# Swaps in a minibinder against a bacterial DUF4387 protein

The target is a bacterial DUF4387 domain-containing protein.

Target sequence: MTKVRDVARYVRSKNAGPFWATLEIFCDTKEDYEKIKNSKVTARKIAELYNVDESKVKVFYVDNINVIKFSFPRSIPQGHKYENDMHFGQQYILLAETAL

Starting binder: GEPFEDYLKEQLDEESFELVMEFEDKPSKELFKKIKKISLSKEIISYLLLNIAIKILDKQDIYNEVDEEEKEKIKKEIDDLEEIHKIQMELLN

A model of the two together, with the target as the first chain:
Amino acid sequence: MTKVRDVARYVRSKNAGPFWATLEIFCDTKEDYEKIKNSKVTARKIAELYNVDESKVKVFYVDNINVIKFSFPRSIPQGHKYENDMHFGQQYILLAETAL
Amino acid sequence: GEPFEDYLKEQLDEESFELVMEFEDKPSKELFKKIKKISLSKEIISYLLLNIAIKILDKQDIYNEVDEEEKEKIKKEIDDLEEIHKIQMELLN
């Protein structure tokens, strides 16, 4: 079963201000980028993985550098000591392990 | 980093190693002209390509947060990195 991490060069997650999270998928080739862009890894899949409303997931296709970016609102703002710090640093893993 | 730095030392002479490490830290068109003269493996090119893409995205985030004067400076930096990225991607092909 082919996963995002099998095609992508790198997957990361980070905060986008105190109320948003961002996931980024980096590819070495246009071919790999198109495989992920044309897969079931969509705003709907992100909404399912991270328990957010699909309509609030923003998708950016950065074609010239072969990157797909997803942004969505966080359920708990950054700075909530015990939940945000513990889980957020590994948020990219859910996406990276997702089947294409 | 550390495992990749050791890999570079195995693959490159000292002068080339130092040049690649300088480019990885602060890529520029001037350093890229020097890097192009080195016969780099596809693994090293892929790592450098990833590094460039990360820096482009981070600078795009900054671009959205700064005043007009800083936007012009950051845009030029992004444009230079995008040119380098395009050429490096062709090298992997």

All structures and binding outcomes here are computed predictions, untested by experiment.

## 1. S46M, L50A, M89A

Binder S46 hydrogen-bonds to target R9 and D28, L50 lies against target R9, Y10 and F26, and M89 only grazes the target. The design is predicted to bind far worse, so the starting binder remains the working design. M46 rests on D28, while A50 keeps only Y10. Lost hydrophobic cover is a plausible cause, though no swap is isolated.

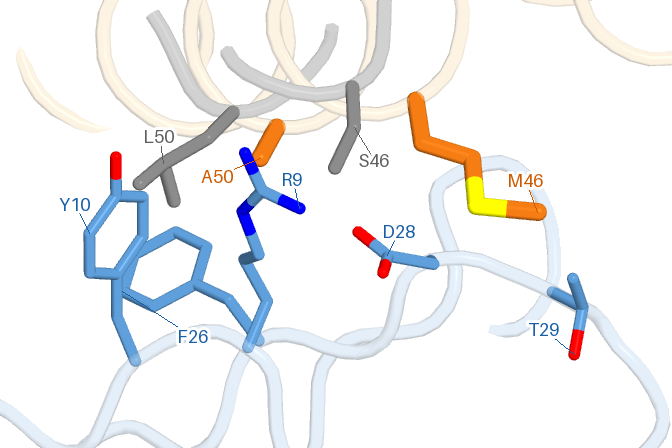
L50A and S46M (old side chains gray, new orange) beside target R9, Y10, F26, D28 and T29 (blue). Dashes in these pictures mark polar contacts in a single prediction; a bond that most other predictions lack is treated as absent in the text.

## 2. H85V

Binder H85, on helix 5, touches target loop residue I65. The swap is predicted to be deleterious and is dropped. V85 still meets I65, now joined by binder M89, suggesting that nonpolar contact alone cannot replace histidine.

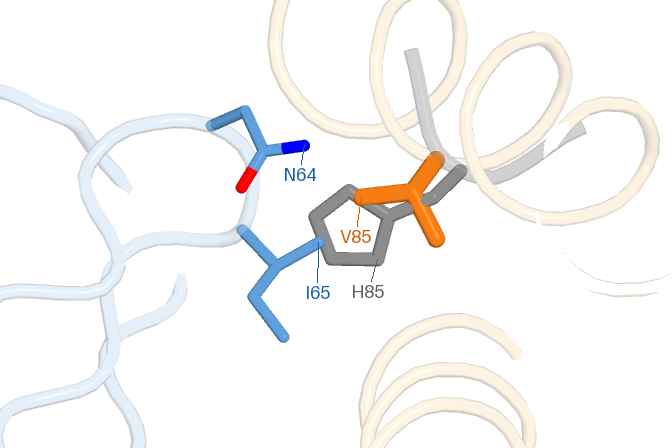
H85V beside target N64 and I65.

## 3. H85F

Phenylalanine replaces the same histidine against target I65. This design is predicted to bind worse. F85 retains I65, but its ring lacks histidine's polar atoms, which may matter beside this loop.

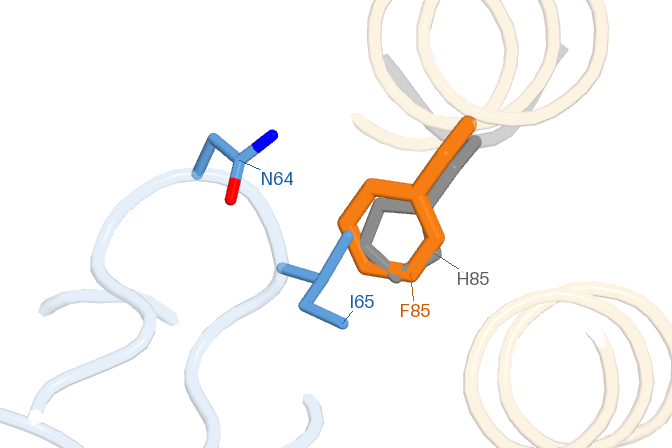
H85F beside target N64 and I65.

## 4. E82R, H85V, L92I

On helix 5, E82 hydrogen-bonds to target N64, while H85 and L92 touch target I65 and D28, respectively. The combination is computed to be strongly unfavorable. No reliable complex emerges. H85V alone costs less, so the other swaps probably add to the damage.

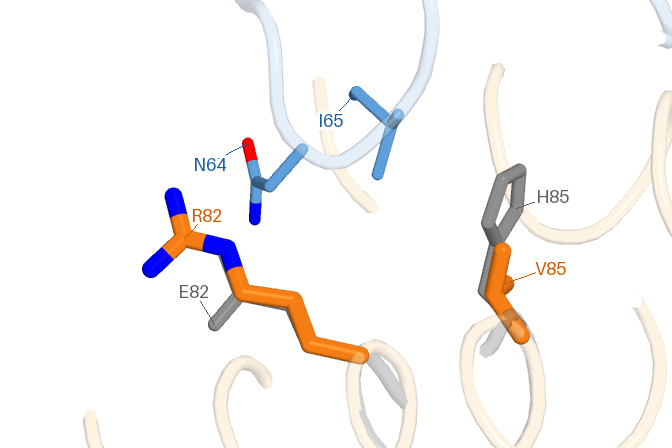
H85V and E82R overlaid on the earlier pose, with target N64 and I65.

## 5. H85R

Arginine takes histidine's place against target I65. Predicted binding is far worse, and the binder's placement becomes uncertain. A long, positive side chain may fit poorly against hydrophobic I65.

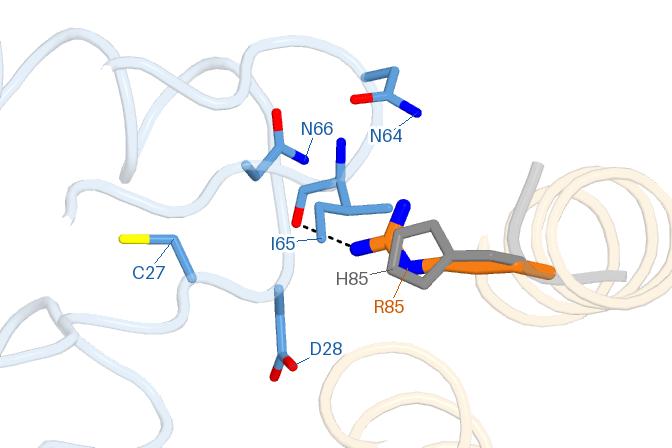
H85R overlaid on the earlier pose, with target D28, N64, I65 and N66.

## 6. Y7F, L57M, H85Y

Binder Y7 has no lasting target contact. L57, on helix 4, sits against target E24, F26, I65 and V67, and H85 touches I65. The design is predicted to bind better and becomes the working design.

M57 keeps leucine's partners and adds target V62 and K69, while Y85 touches I65 and hydrogen-bonds to its backbone. F7 stays out of the interface. Binder A53 gains I65, and L49 and L92 lose target D28. Methionine's flexible reach and tyrosine's hydroxyl could both help, but their effects are not separated.

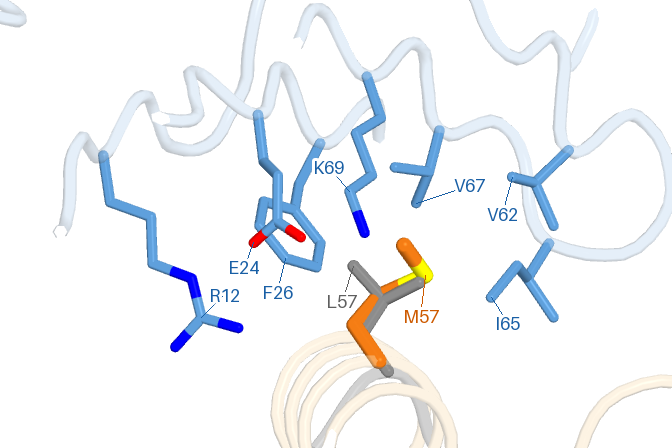
L57M among target E24, F26, V62, I65, V67 and K69.

## 7. Y47F, I56V, Y85F

Binder Y47 brushes target R9, I56 touches target I65, and Y85 bonds to the I65 backbone. Together the swaps are predicted to be highly deleterious. F47 still brushes R9, and V56 and F85 keep I65, but the backbone bond disappears, as does binder E82's bond to target N64. The missing hydroxyl at 85 is a likely contributor.

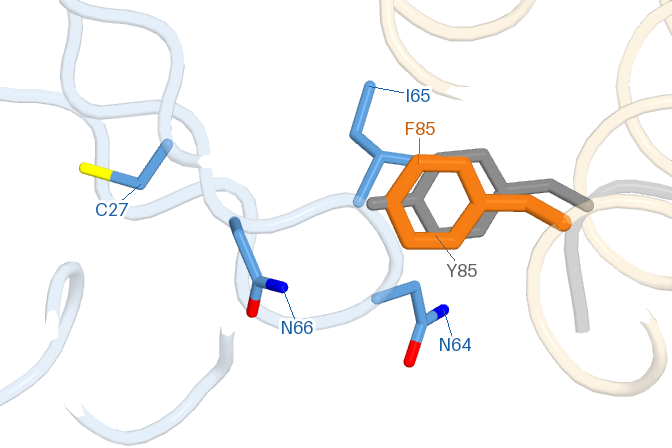
Y85F beside target C27, N64, I65 and N66.

## 8. I54Y

Binder I54 nestles against Y10 and F26 on the target's strands. With tyrosine there, the design is predicted to bind far worse. Its position on the target is unresolved; the larger ring may crowd these aromatics.

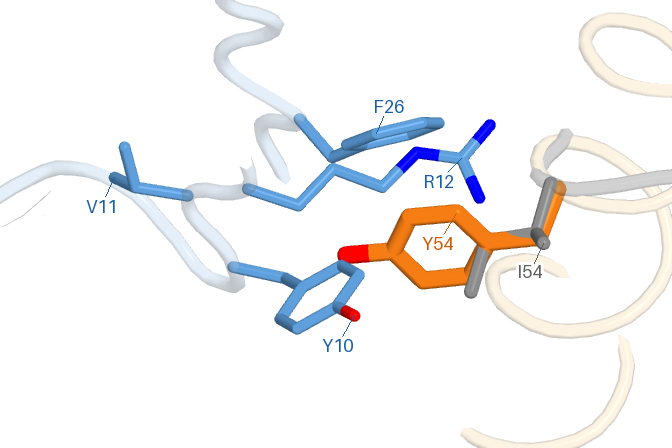
I54Y overlaid on the earlier pose, with target Y10, V11, R12 and F26.

## 9. L50Y, A53F, I54V

Binder L50, A53 and I54 all contact target F26, with L50 and I54 also covering target Y10. This set is computed to be very unfavorable. The binder cannot be placed reliably, perhaps because the added rings overfill a close-fitting helix face.

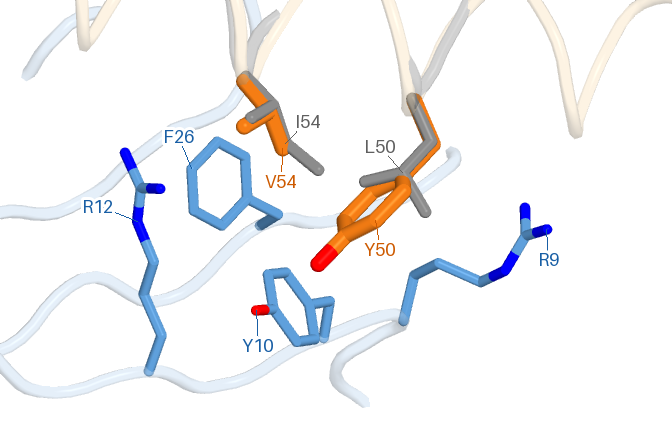
L50Y and I54V overlaid on the earlier pose, with target R9, Y10, R12 and F26.

## 10. D61P

Binder D61 forms salt bridges with target K14 and K69, close to the target's negative E24. The swap is predicted to be severely deleterious, leaving no dependable pose. Proline removes the charge and can distort a helix, and either could be responsible.

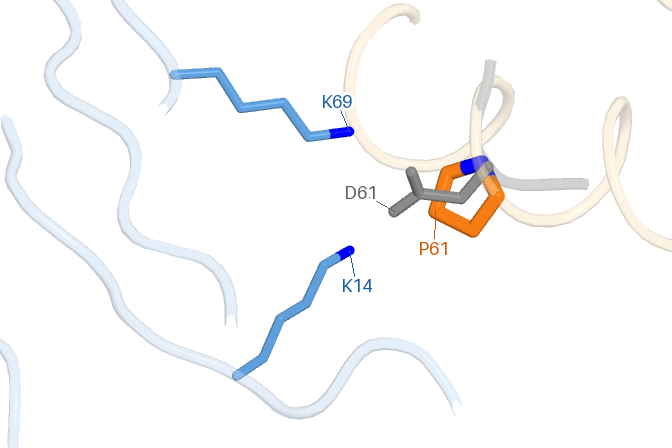
D61P overlaid on the earlier pose, with target K14 and K69.

## 11. Y47H, I56F, M57F

Binder Y47 skims target R9, I56 meets target I65, and M57 fills the patch around target F26 and V67. Much worse binding is predicted. The new contacts are uncertain, but a rigid ring at 57 may fail to fit where methionine bends.

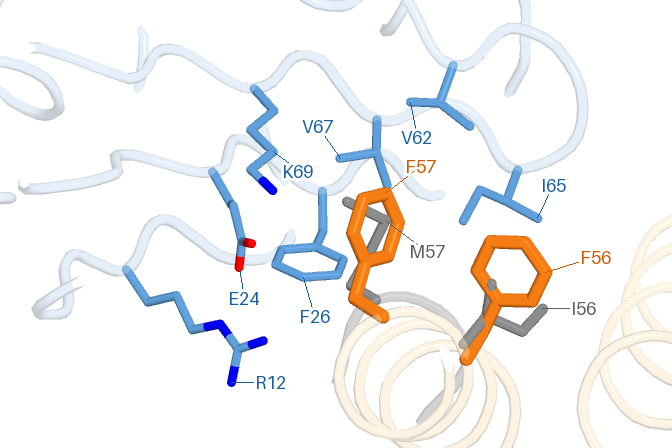
M57F and I56F with target E24, F26, V62, I65, V67 and K69.

## 12. Y85T

Binder Y85 both touches and hydrogen-bonds to target I65. Threonine is computed to be strongly unfavorable, and the complex is poorly defined. It keeps a hydroxyl but is probably too short to reach the target backbone.

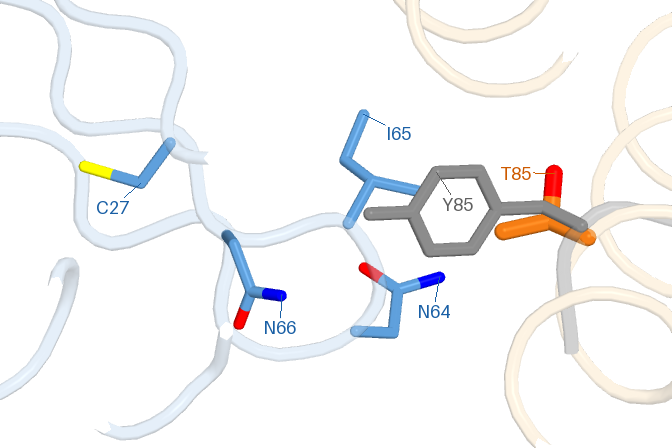
Y85T overlaid on the earlier pose, with target C27, N64, I65 and N66.

## 13. A53W, M57Y, D58E

Binder A53 and M57 share target F26 and I65, while D58 forms salt bridges with target R12 and K14. The design is predicted to bind far worse. No trustworthy arrangement results. Since glutamate preserves the charge, crowding by the rings seems the likelier cause.

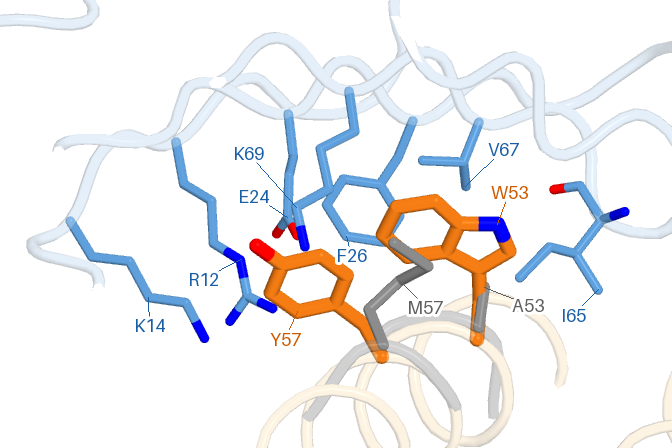
M57Y and A53W overlaid on the earlier pose, with target E24, F26, I65 and V67.

## 14. S46E, A53I, Y85M

Binder S46 bonds to target R9 and D28, A53 touches target F26 and I65, and Y85 bonds to I65. These swaps are predicted to be highly deleterious, with no clear binding geometry. Repulsion from D28, bulk at 53 and loss of tyrosine's hydroxyl are all candidates.

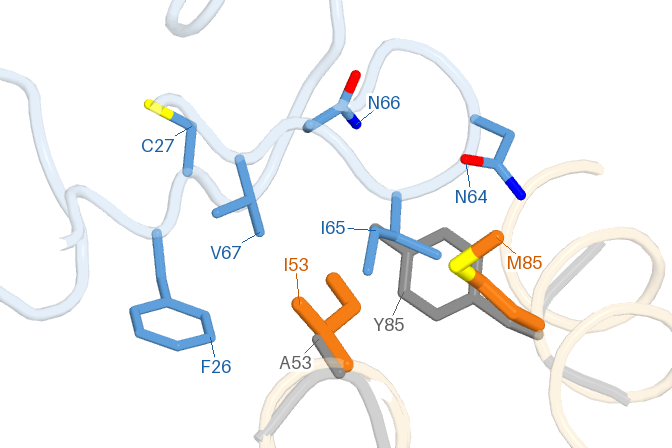
Y85M and A53I overlaid on the earlier pose, with target F26, N64, I65 and V67.

## 15. Y47I, L50Q, D58I

Binder Y47 grazes target R9, L50 covers target R9, Y10 and F26, and D58 pairs with target R12 and K14. The computed effect is very unfavorable. New contacts cannot be assigned, but adding polarity at the aromatic patch and removing the acid could each hurt.

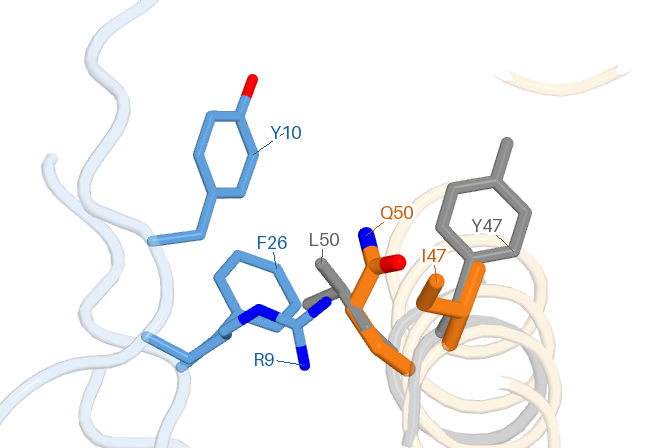
L50Q and Y47I overlaid on the earlier pose, with target R9, Y10 and F26.

## 16. A53R, D58N, E82P

Binder A53 faces target F26 and I65, D58 bridges target R12 and K14, and E82 bonds to target N64. Predicted binding falls steeply, and no convincing complex forms. Crowding at 53, neutralizing 58 or putting proline in helix 5 might explain it.

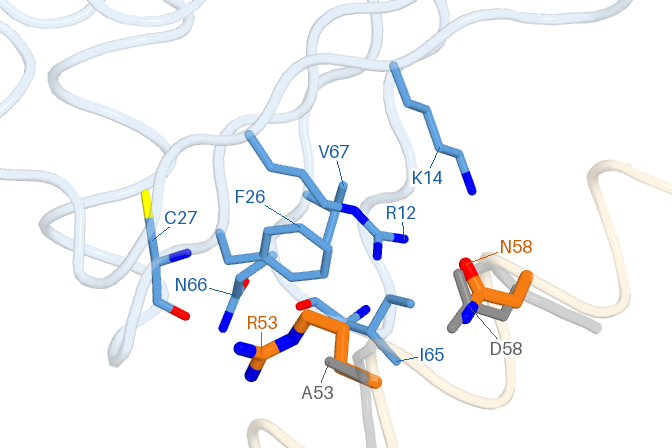
D58N and A53R overlaid on the earlier pose, with target R12, K14, F26 and I65.

## 17. I56F

Binder I56 leans on target I65. The swap is predicted to be about neutral and is not carried forward. F56 adds target V62 while binder A53 loses I65, possibly an even trade. This tolerance suggests that design 11 suffers from its other swaps or from their combination with F56.

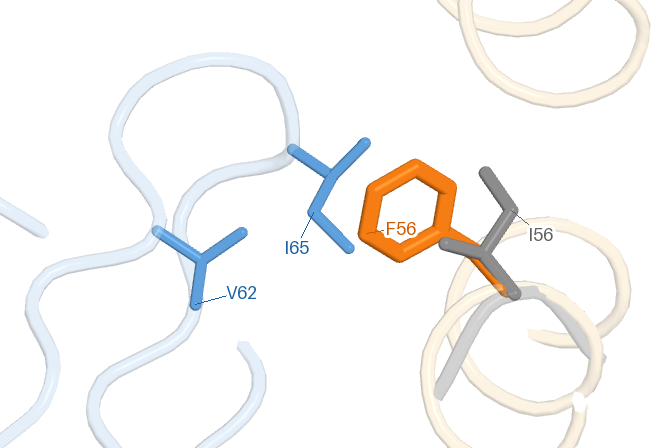
I56F beside target V62 and I65.

## 18. S46K

Binder S46 hydrogen-bonds to target R9 and D28. The lysine design is predicted to bind better and becomes the working design. K46 gives up those bonds and lies against D28. The contacts alone do not explain the gain; attraction between opposite charges may help, although no salt bridge is modelled.

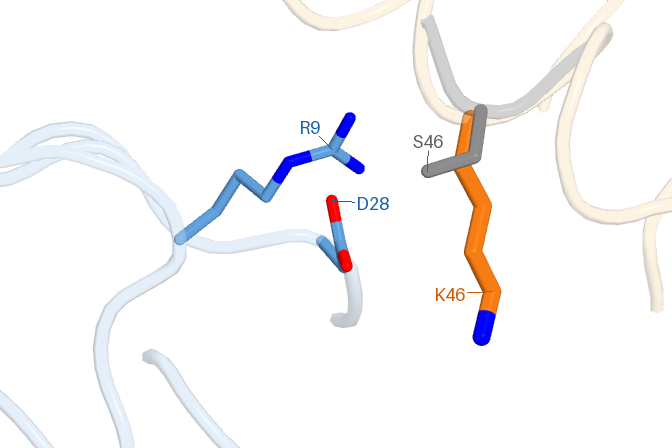
S46K beside target R9 and D28.

## The final design

Design 18 is the best overall. It carries Y7F, S46K, L57M and H85Y, and is predicted to bind far better than the starting binder, with a confidently modelled interface.

Final sequence: GEPFEDFLKEQLDEESFELVMEFEDKPSKELFKKIKKISLSKEIIKYLLLNIAIKIMDKQDIYNEVDEEEKEKIKKEIDDLEEIYKIQMELLN

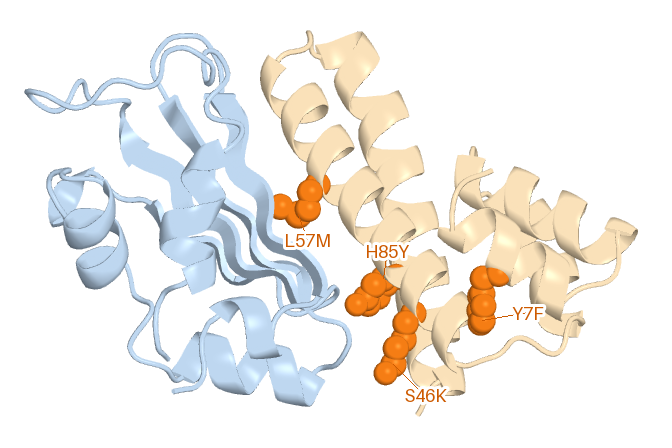
The final complex, with the target pale blue, the binder pale orange and side chains that differ from the start as orange spheres.

## What this target wants

The predictions favor a nonaromatic, hydrophobic face on binder helix 4. L50 and I54 cover target Y10 and F26, small A53 sits against target F26 and I65, and flexible M57 extends to target V62 and V67. Charged binder residues flank this face: acidic D58 and D61 pair with target R12, K14 and K69, and K46 lies beside target D28.

On helix 5, they favor a polar ring at 85, with tyrosine reaching the target's I65 backbone, and the best design retains E82 against target N64. Binder position 56 accepts isoleucine or phenylalanine.

Single swaps argue against tyrosine at 54, proline at 61, and valine, phenylalanine, arginine or threonine at 85. Bulk at 53, rings at 57, replacing L50 and losing the charge at 58 also look unfavorable in the predictions, though that evidence comes only from combined swaps.